Client: The target is the rRNA maturation RNase YbeY from Candidatus Berkelbacteria: MGCVKNCKRKTFVIRLKNLSTIKLDEKILYRFSKQIIDKSYHVEIIFVNKKKIKILNQKYRNLNQETDILTFTDEKKDSLHQIIICPEIAEKNSHQYNNNFEKELELLIFHGLQHIIGKHHL

The starting minibinder is: MTMEDVRALAELYALGYRAIREGKSLAEARREARRVIDRLPPATRRAVMRYLRRRGDDITLYLLSVLQ

Predicted structure:
Amino acid sequence: MGCVKNCKRKTFVIRLKNLSTIKLDEKILYRFSKQIIDKSYHVEIIFVNKKKIKILNQKYRNLNQETDILTFTDEKKDSLHQIIICPEIAEKNSHQYNNNFEKELELLIFHGLQHIIGKHHL
Amino acid sequence: MTMEDVRALAELYALGYRAIREGKSLAEARREARRVIDRLPPATRRAVMRYLRRRGDDITLYLLSVLQ
Repeated sequence: MGCVKNCKRKTFVIRLKNLSTIKLDEKILYRFSKQIIDKSYHVEIIFVNKKKIKILNQKYRNLNQETDILTFTDEKKDSLHQIIICPEIAEKNSHQYNNNFEKELELLIFHGLQHIIGKHHL
Repeated sequence: MTMEDVRALAELYALGYRAIREGKSLAEARREARRVIDRLPPATRRAVMRYLRRRGDDITLYLLSVLQ
């Protein structure tokens, strides 16, 4: 996903793409994301189904299993960083841990953003 | 989780990544992380620890090892 995208003009800090079948409140998730990361970053947060995230997990981590989140960060801070989230698994986890679905998505976004921030500075 | 929980987690993540990057001893990292945890209201502390135990990735496992 992120490895093939050529972002010659990065005019955004956060961009959300919902490629899953789960309806998401993108405005709330966007607002939350903007509170965590500053304008020096360019992050795309992509929501995908279970099949797709399992394929990505196998390709990039050699794990033939589903996961709720994958984070791709480049060595260069100003490059496009990507967070891939599976909302179907997030929903399952919210029930298992007695947590609200939207709050579960926010926790995953927070985790991915902290990973990117931790790799590049503090 | 509340925004209070999120802010506490952000502080712990910052401490953890800095400790790894700077090669801090376990004792030094533990002191810094415990100062954060000890100041939290009990409900926030429980929420933060619950989150750390759930993730199972390198940074959260590191923070758990430091706090134990």

Consultant: Every structure and outcome here comes from comparing computed models, with nothing measured.

Client: Binder A27, in helix 2, has no steady target contact. Were the binder to carry A27E, how would it fare?

Consultant: Likely on par with the start, which remains the baseline. Glutamate finds no partner either, presumably because it lies away from the interface.

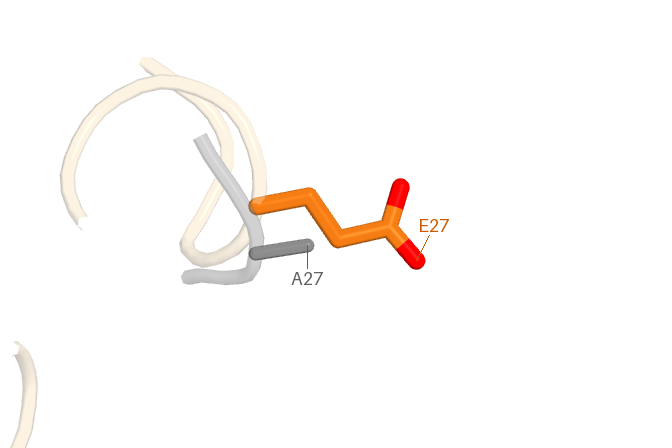
A27E, with the old side chain gray and the new one orange; target residues, otherwise blue, are too distant to draw. Throughout, dashed lines are the polar contacts of just the one model drawn; a bond that most other predictions lack is treated as absent in the text.

Client: Binder D57, in a loop, hydrogen-bonds to target H111. What does D57G do to engagement?

Consultant: It probably weakens it. The mutant has no reliable placement on the target. Glycine removes the carboxylate and may loosen the loop.

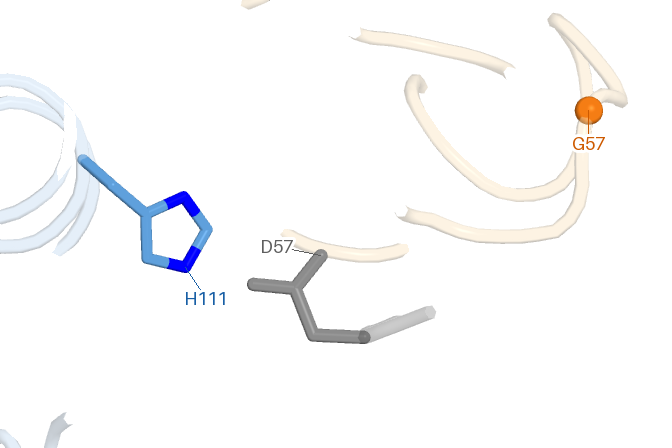
D57G laid onto the earlier pose, with target H111.

Client: Binder R54, in helix 3, rests against target Y97 and forms a salt bridge with E104. Would R54H compromise the hold?

Consultant: Unlikely; the predicted hold tightens, and this becomes the baseline. Histidine keeps the Y97 contact, and both packs against and hydrogen-bonds to E104, although binder D57 loses its bond to target H111. A compact polar ring may fit here better than a long charged chain.

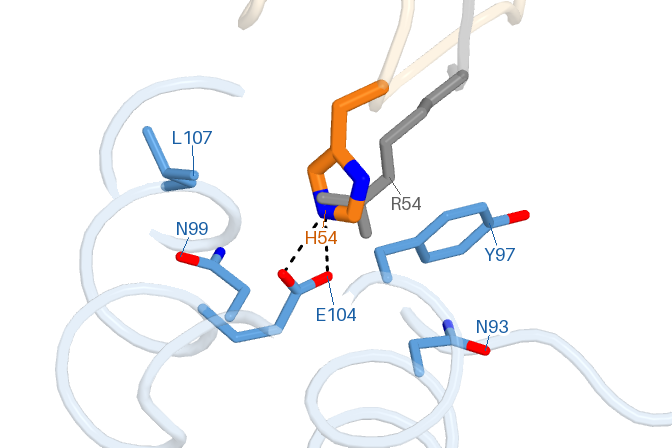
R54H with target N93, Y97, N99, E104 and L107.

Client: Binder Y17, in helix 1, hydrogen-bonds to target H115 and lies against it and G118. Does the Y17W mutant retain less affinity than the baseline?

Consultant: Yes, it is predicted to retain less, and its position is uncertain. Tryptophan is bulkier and lacks the hydroxyl that probably bonds to H115.

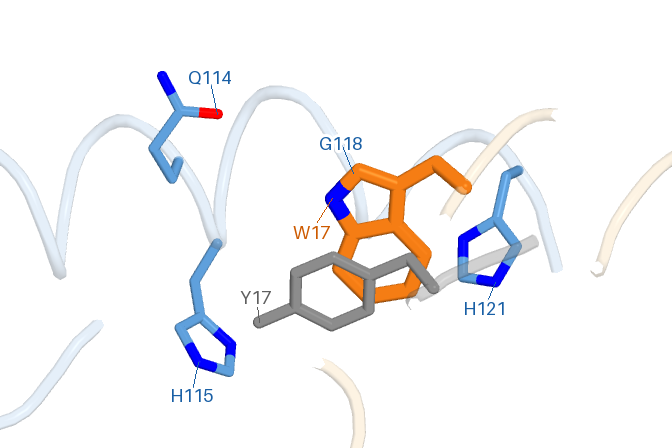
Y17W with target Q114, H115, G118 and H121.

Client: Binder Y13, in helix 1, touches target F110, H111 and Q114, hydrogen-bonding to H111. How would Y13H fare?

Consultant: Likely worse than the baseline, with no dependable binding arrangement. The smaller ring may be unable to span those three residues while making the bond.

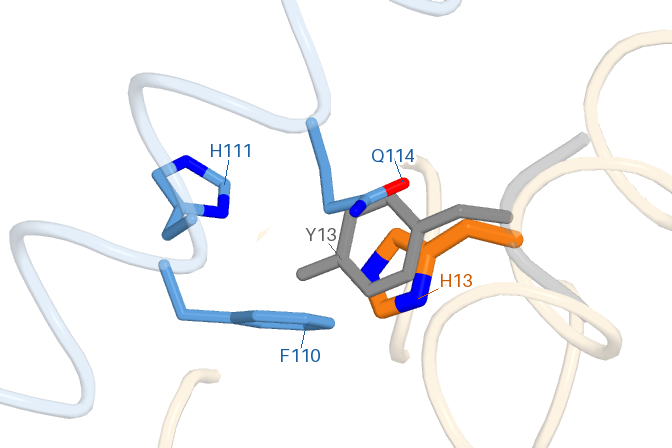
Y13H with target F110, H111 and Q114.

Client: Binder I59, in helix 4, only grazes target H111. Predict the consequence of I59L for engagement.

Consultant: Probably much weaker engagement, with the docking unresolved. So slight a contact doesn't explain the loss; isoleucine's shape may support the binder's own packing.

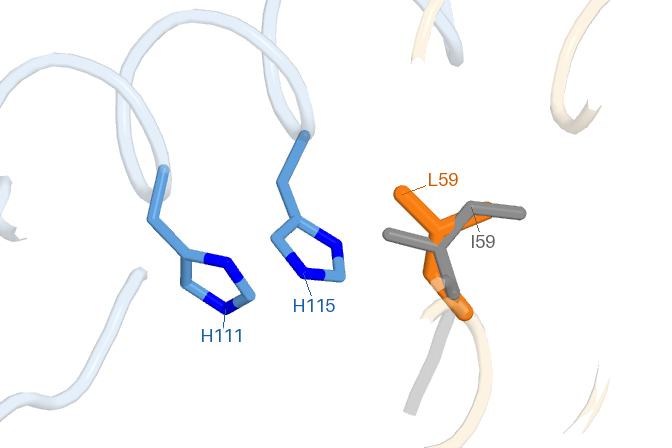
I59L with target H111 and H115.

Client: In the baseline, binder loop residue D58 hydrogen-bonds to target H111. Would D58N compromise the hold?

Consultant: Yes, likely so. Asparagine makes no lasting contact, and binder H54 stops packing against target E104. Binder D57 regains target H111 and binder R21 reaches target L122, apparently without compensating. The negative charge may help position this loop.

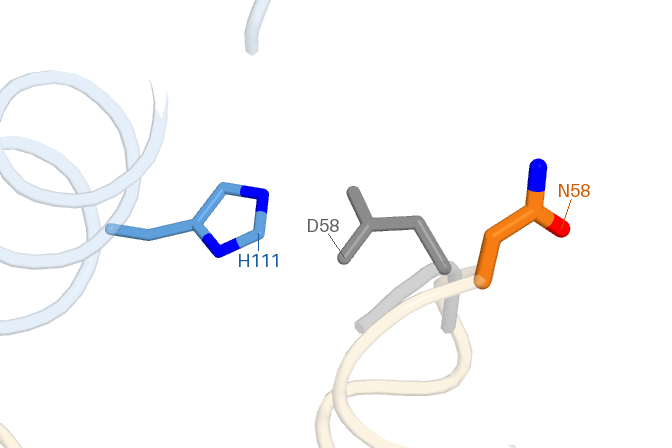
D58N with target H111.

Client: Binder L9, in helix 1, sits against target F110. Does L9W leave less affinity?

Consultant: Yes, far less is expected, and no convincing complex emerges. The large indole may crowd a spot that leucine fits.

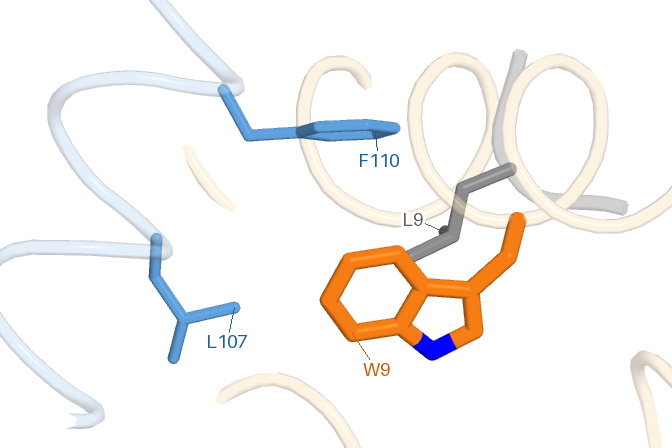
L9W with target L107 and F110.

Client: Back at binder I59, with its light touch on target H111, how would I59V fare?

Consultant: Likely worse than the baseline, with an uncertain placement. Valine keeps the branching but loses a carbon, while leucine keeps the size but moves the branch, so both features may matter.

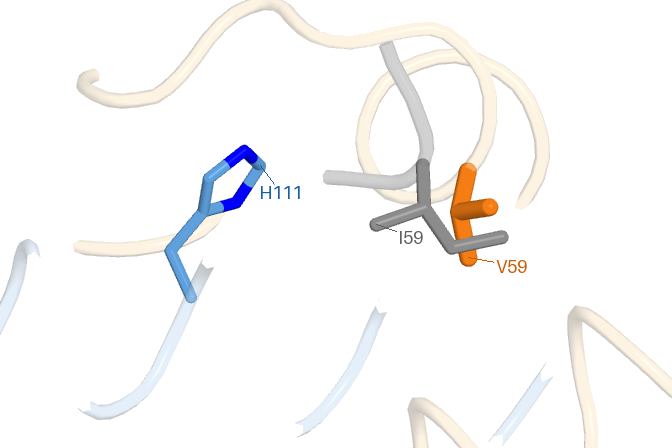
I59V with target H111.

Client: What does L9R, replacing the binder leucine beside target F110, mean for engagement?

Consultant: Probably a large weakening, with no trustworthy docking. Burying a charge against phenylalanine is plausibly costly. Together with L9W, this suggests a need for a medium-sized nonpolar side chain.

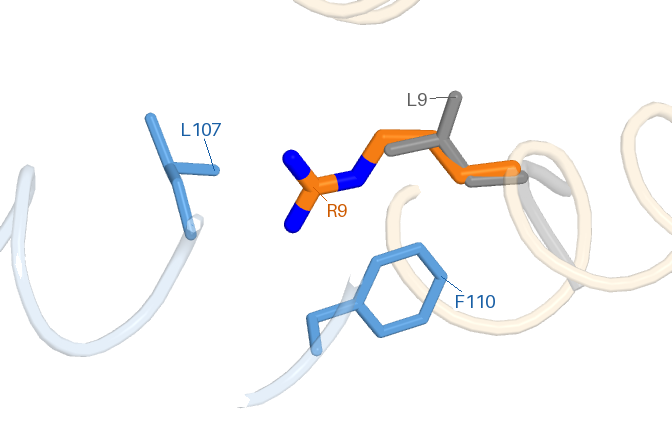
L9R laid onto the earlier pose, with target L107 and F110.

Client: Would Y13R, replacing the binder ring that meets target F110, H111 and Q114, compromise the hold?

Consultant: Yes, it likely would. The binder sits differently, and arginine has no stable partner. Neither replacement seems to reproduce tyrosine's broad ring and well-placed hydroxyl.

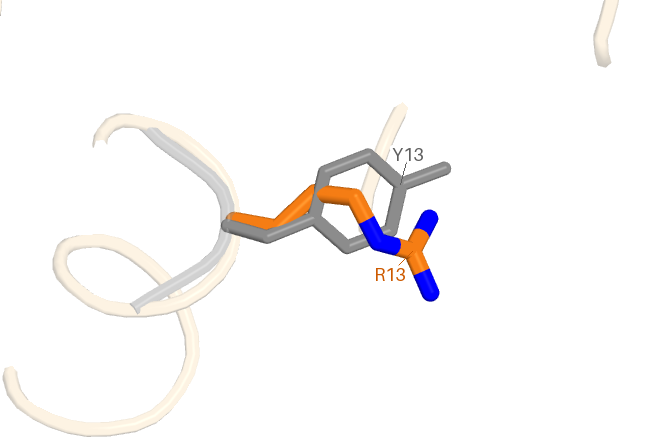
Y13R with the old binder laid onto the new pose; no target residue is near enough to draw.

Client: Binder A10, in helix 1, brushes target F110 and Q114. Does the A10I mutant retain less affinity?

Consultant: Yes, far less by prediction, and its placement is unclear. There may be room for little more than a methyl group where this helix meets the target.

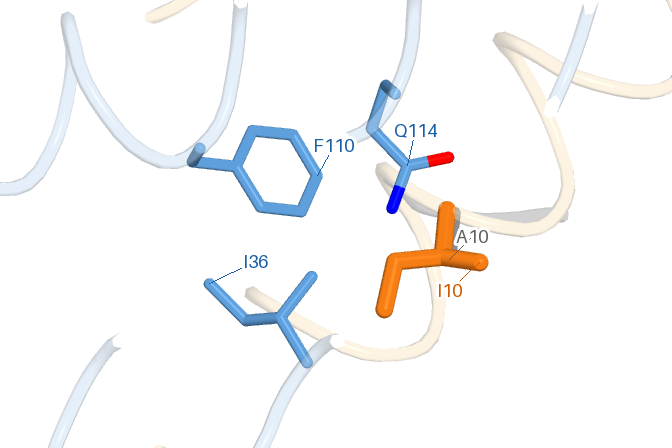
A10I laid onto the earlier pose, with target I36, F110 and Q114.

Client: Binder M3, early in helix 1, now touches target Q35. Were the binder to carry M3L, how would it do?

Consultant: Likely far worse than the baseline, without a settled position. That contact hardly explains so large an effect, though methionine's flexible, unbranched chain may fit where leucine cannot.

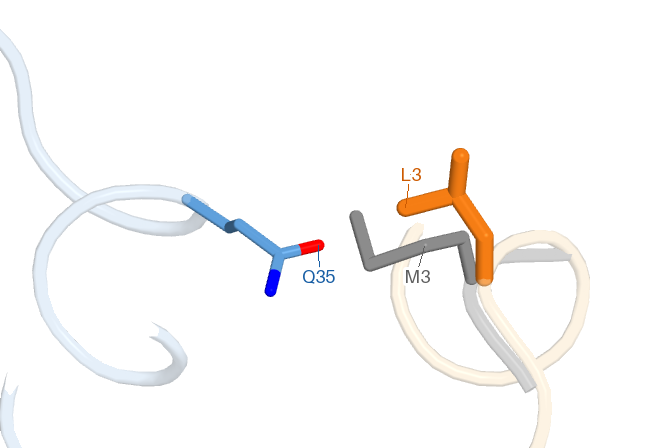
M3L laid onto the earlier pose, with target Q35.

Client: Binder R50, in helix 3, has no consistent target contact. Predict the consequence of R50Q.

Consultant: Probably much stronger engagement, so it joins R54H in the baseline. Glutamine lies against target Y97, the backbone of binder Y51 hydrogen-bonds to that same tyrosine, and binder H54 reaches target N93. A shorter, neutral side chain may let helix 3 settle closer.

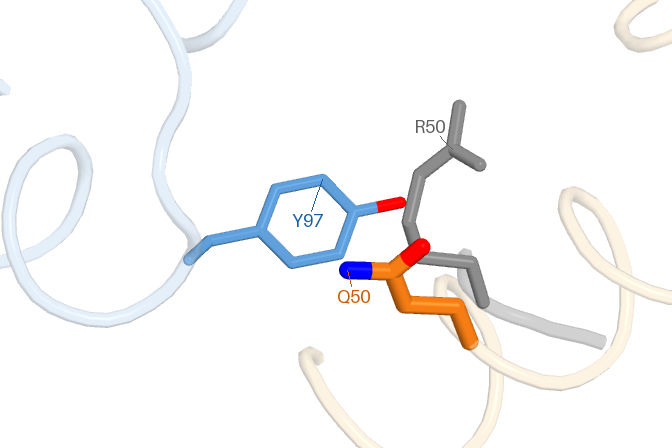
R50Q with target Y97.

Client: Binder Y51, in helix 3, has that backbone bond and also touches target L107. Would Y51E compromise the hold?

Consultant: Yes, likely severely, and the mutant cannot be placed reliably. Glutamate offers a charge where L107 presumably favors a broad nonpolar surface.

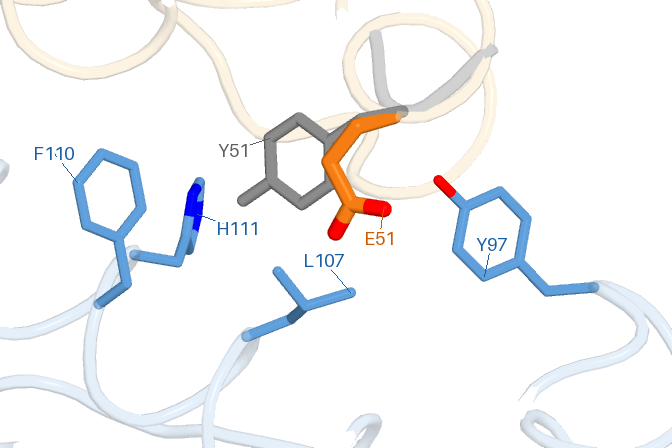
Y51E laid onto the earlier pose, with target Y97, L107, F110 and H111.

Client: Binder H54 contacts target N93, Y97 and E104, hydrogen-bonding to E104. Does the reversal H54R leave less affinity?

Consultant: Yes, the modelled affinity is far lower. The E104 salt bridge returns, as does binder D57's bond to target H111, but binder Q50 and Y51 both lose target Y97. The benefit of Q50 therefore seems to depend on histidine here.

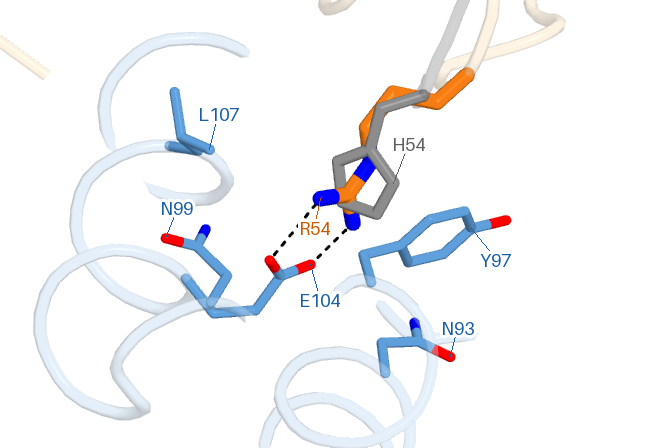
H54R with target N93, Y97, N99, E104 and L107.

Client: Binder V6, in helix 1, leans on target F110. How would V6L fare?

Consultant: Likely far better than the baseline, and the change is kept. Leucine touches both F32 and F110 of the target, while binder M1 leaves target L107. Its extra reach probably fills this hydrophobic patch more fully.

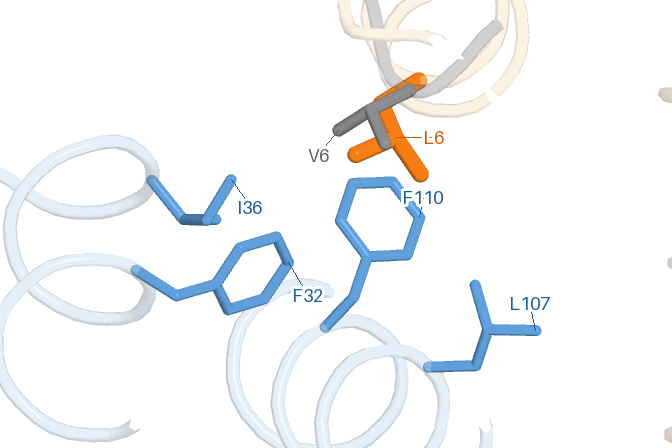
V6L with target F32, I36, L107 and F110.

Client: Binder Y51 still touches target L107 and bonds through its backbone to target Y97. What does Y51M do to engagement?

Consultant: It probably weakens it greatly. Methionine keeps the L107 contact, but the backbone bond disappears. Being nonpolar seems insufficient; the ring may help hold the backbone in position.

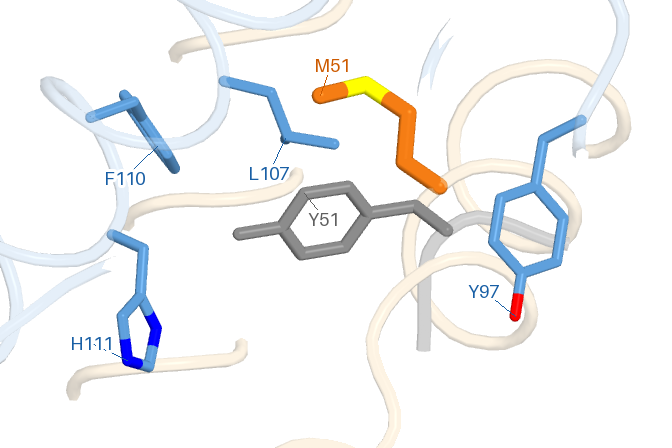
Y51M with target Y97, L107, F110 and H111.

Client: Which design comes out best overall?

Consultant: V6L+R50Q+R54H, predicted to bind far better than the start, with a confidently modelled interface: MTMEDLRALAELYALGYRAIREGKSLAEARREARRVIDRLPPATRRAVMQYLRHRGDDITLYLLSVLQ

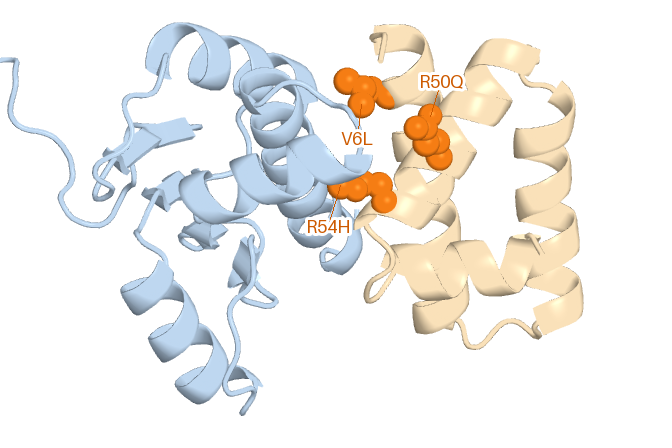
The final complex, with the target pale blue, the binder pale orange and the changed side chains as orange spheres.

Client: What does this target want from a binder?

Consultant: On helix 1, the predictions favor leucines at 6 and 9 and a small alanine at 10 around target F110, with binder L6 also reaching target F32. They favor tyrosines at 13 and 17, bonding to target H111 and H115 respectively. On helix 3, they favor neutral Q50, aromatic Y51 and compact H54 around target Y97, with the histidine bonding to target E104. In the final model, binder R21 also bonds to target G118 and H121, and binder R55 pairs with target D68, though no mutant tests either arginine.

The predictions disfavor extra bulk at binder positions 9, 10 and 17, charge at 9, 13 and 51, and a return to arginine at 54. They also favor keeping binder M3, D57, D58 and I59, where the changes tried, even conservative ones, cost predicted binding despite modest direct contact.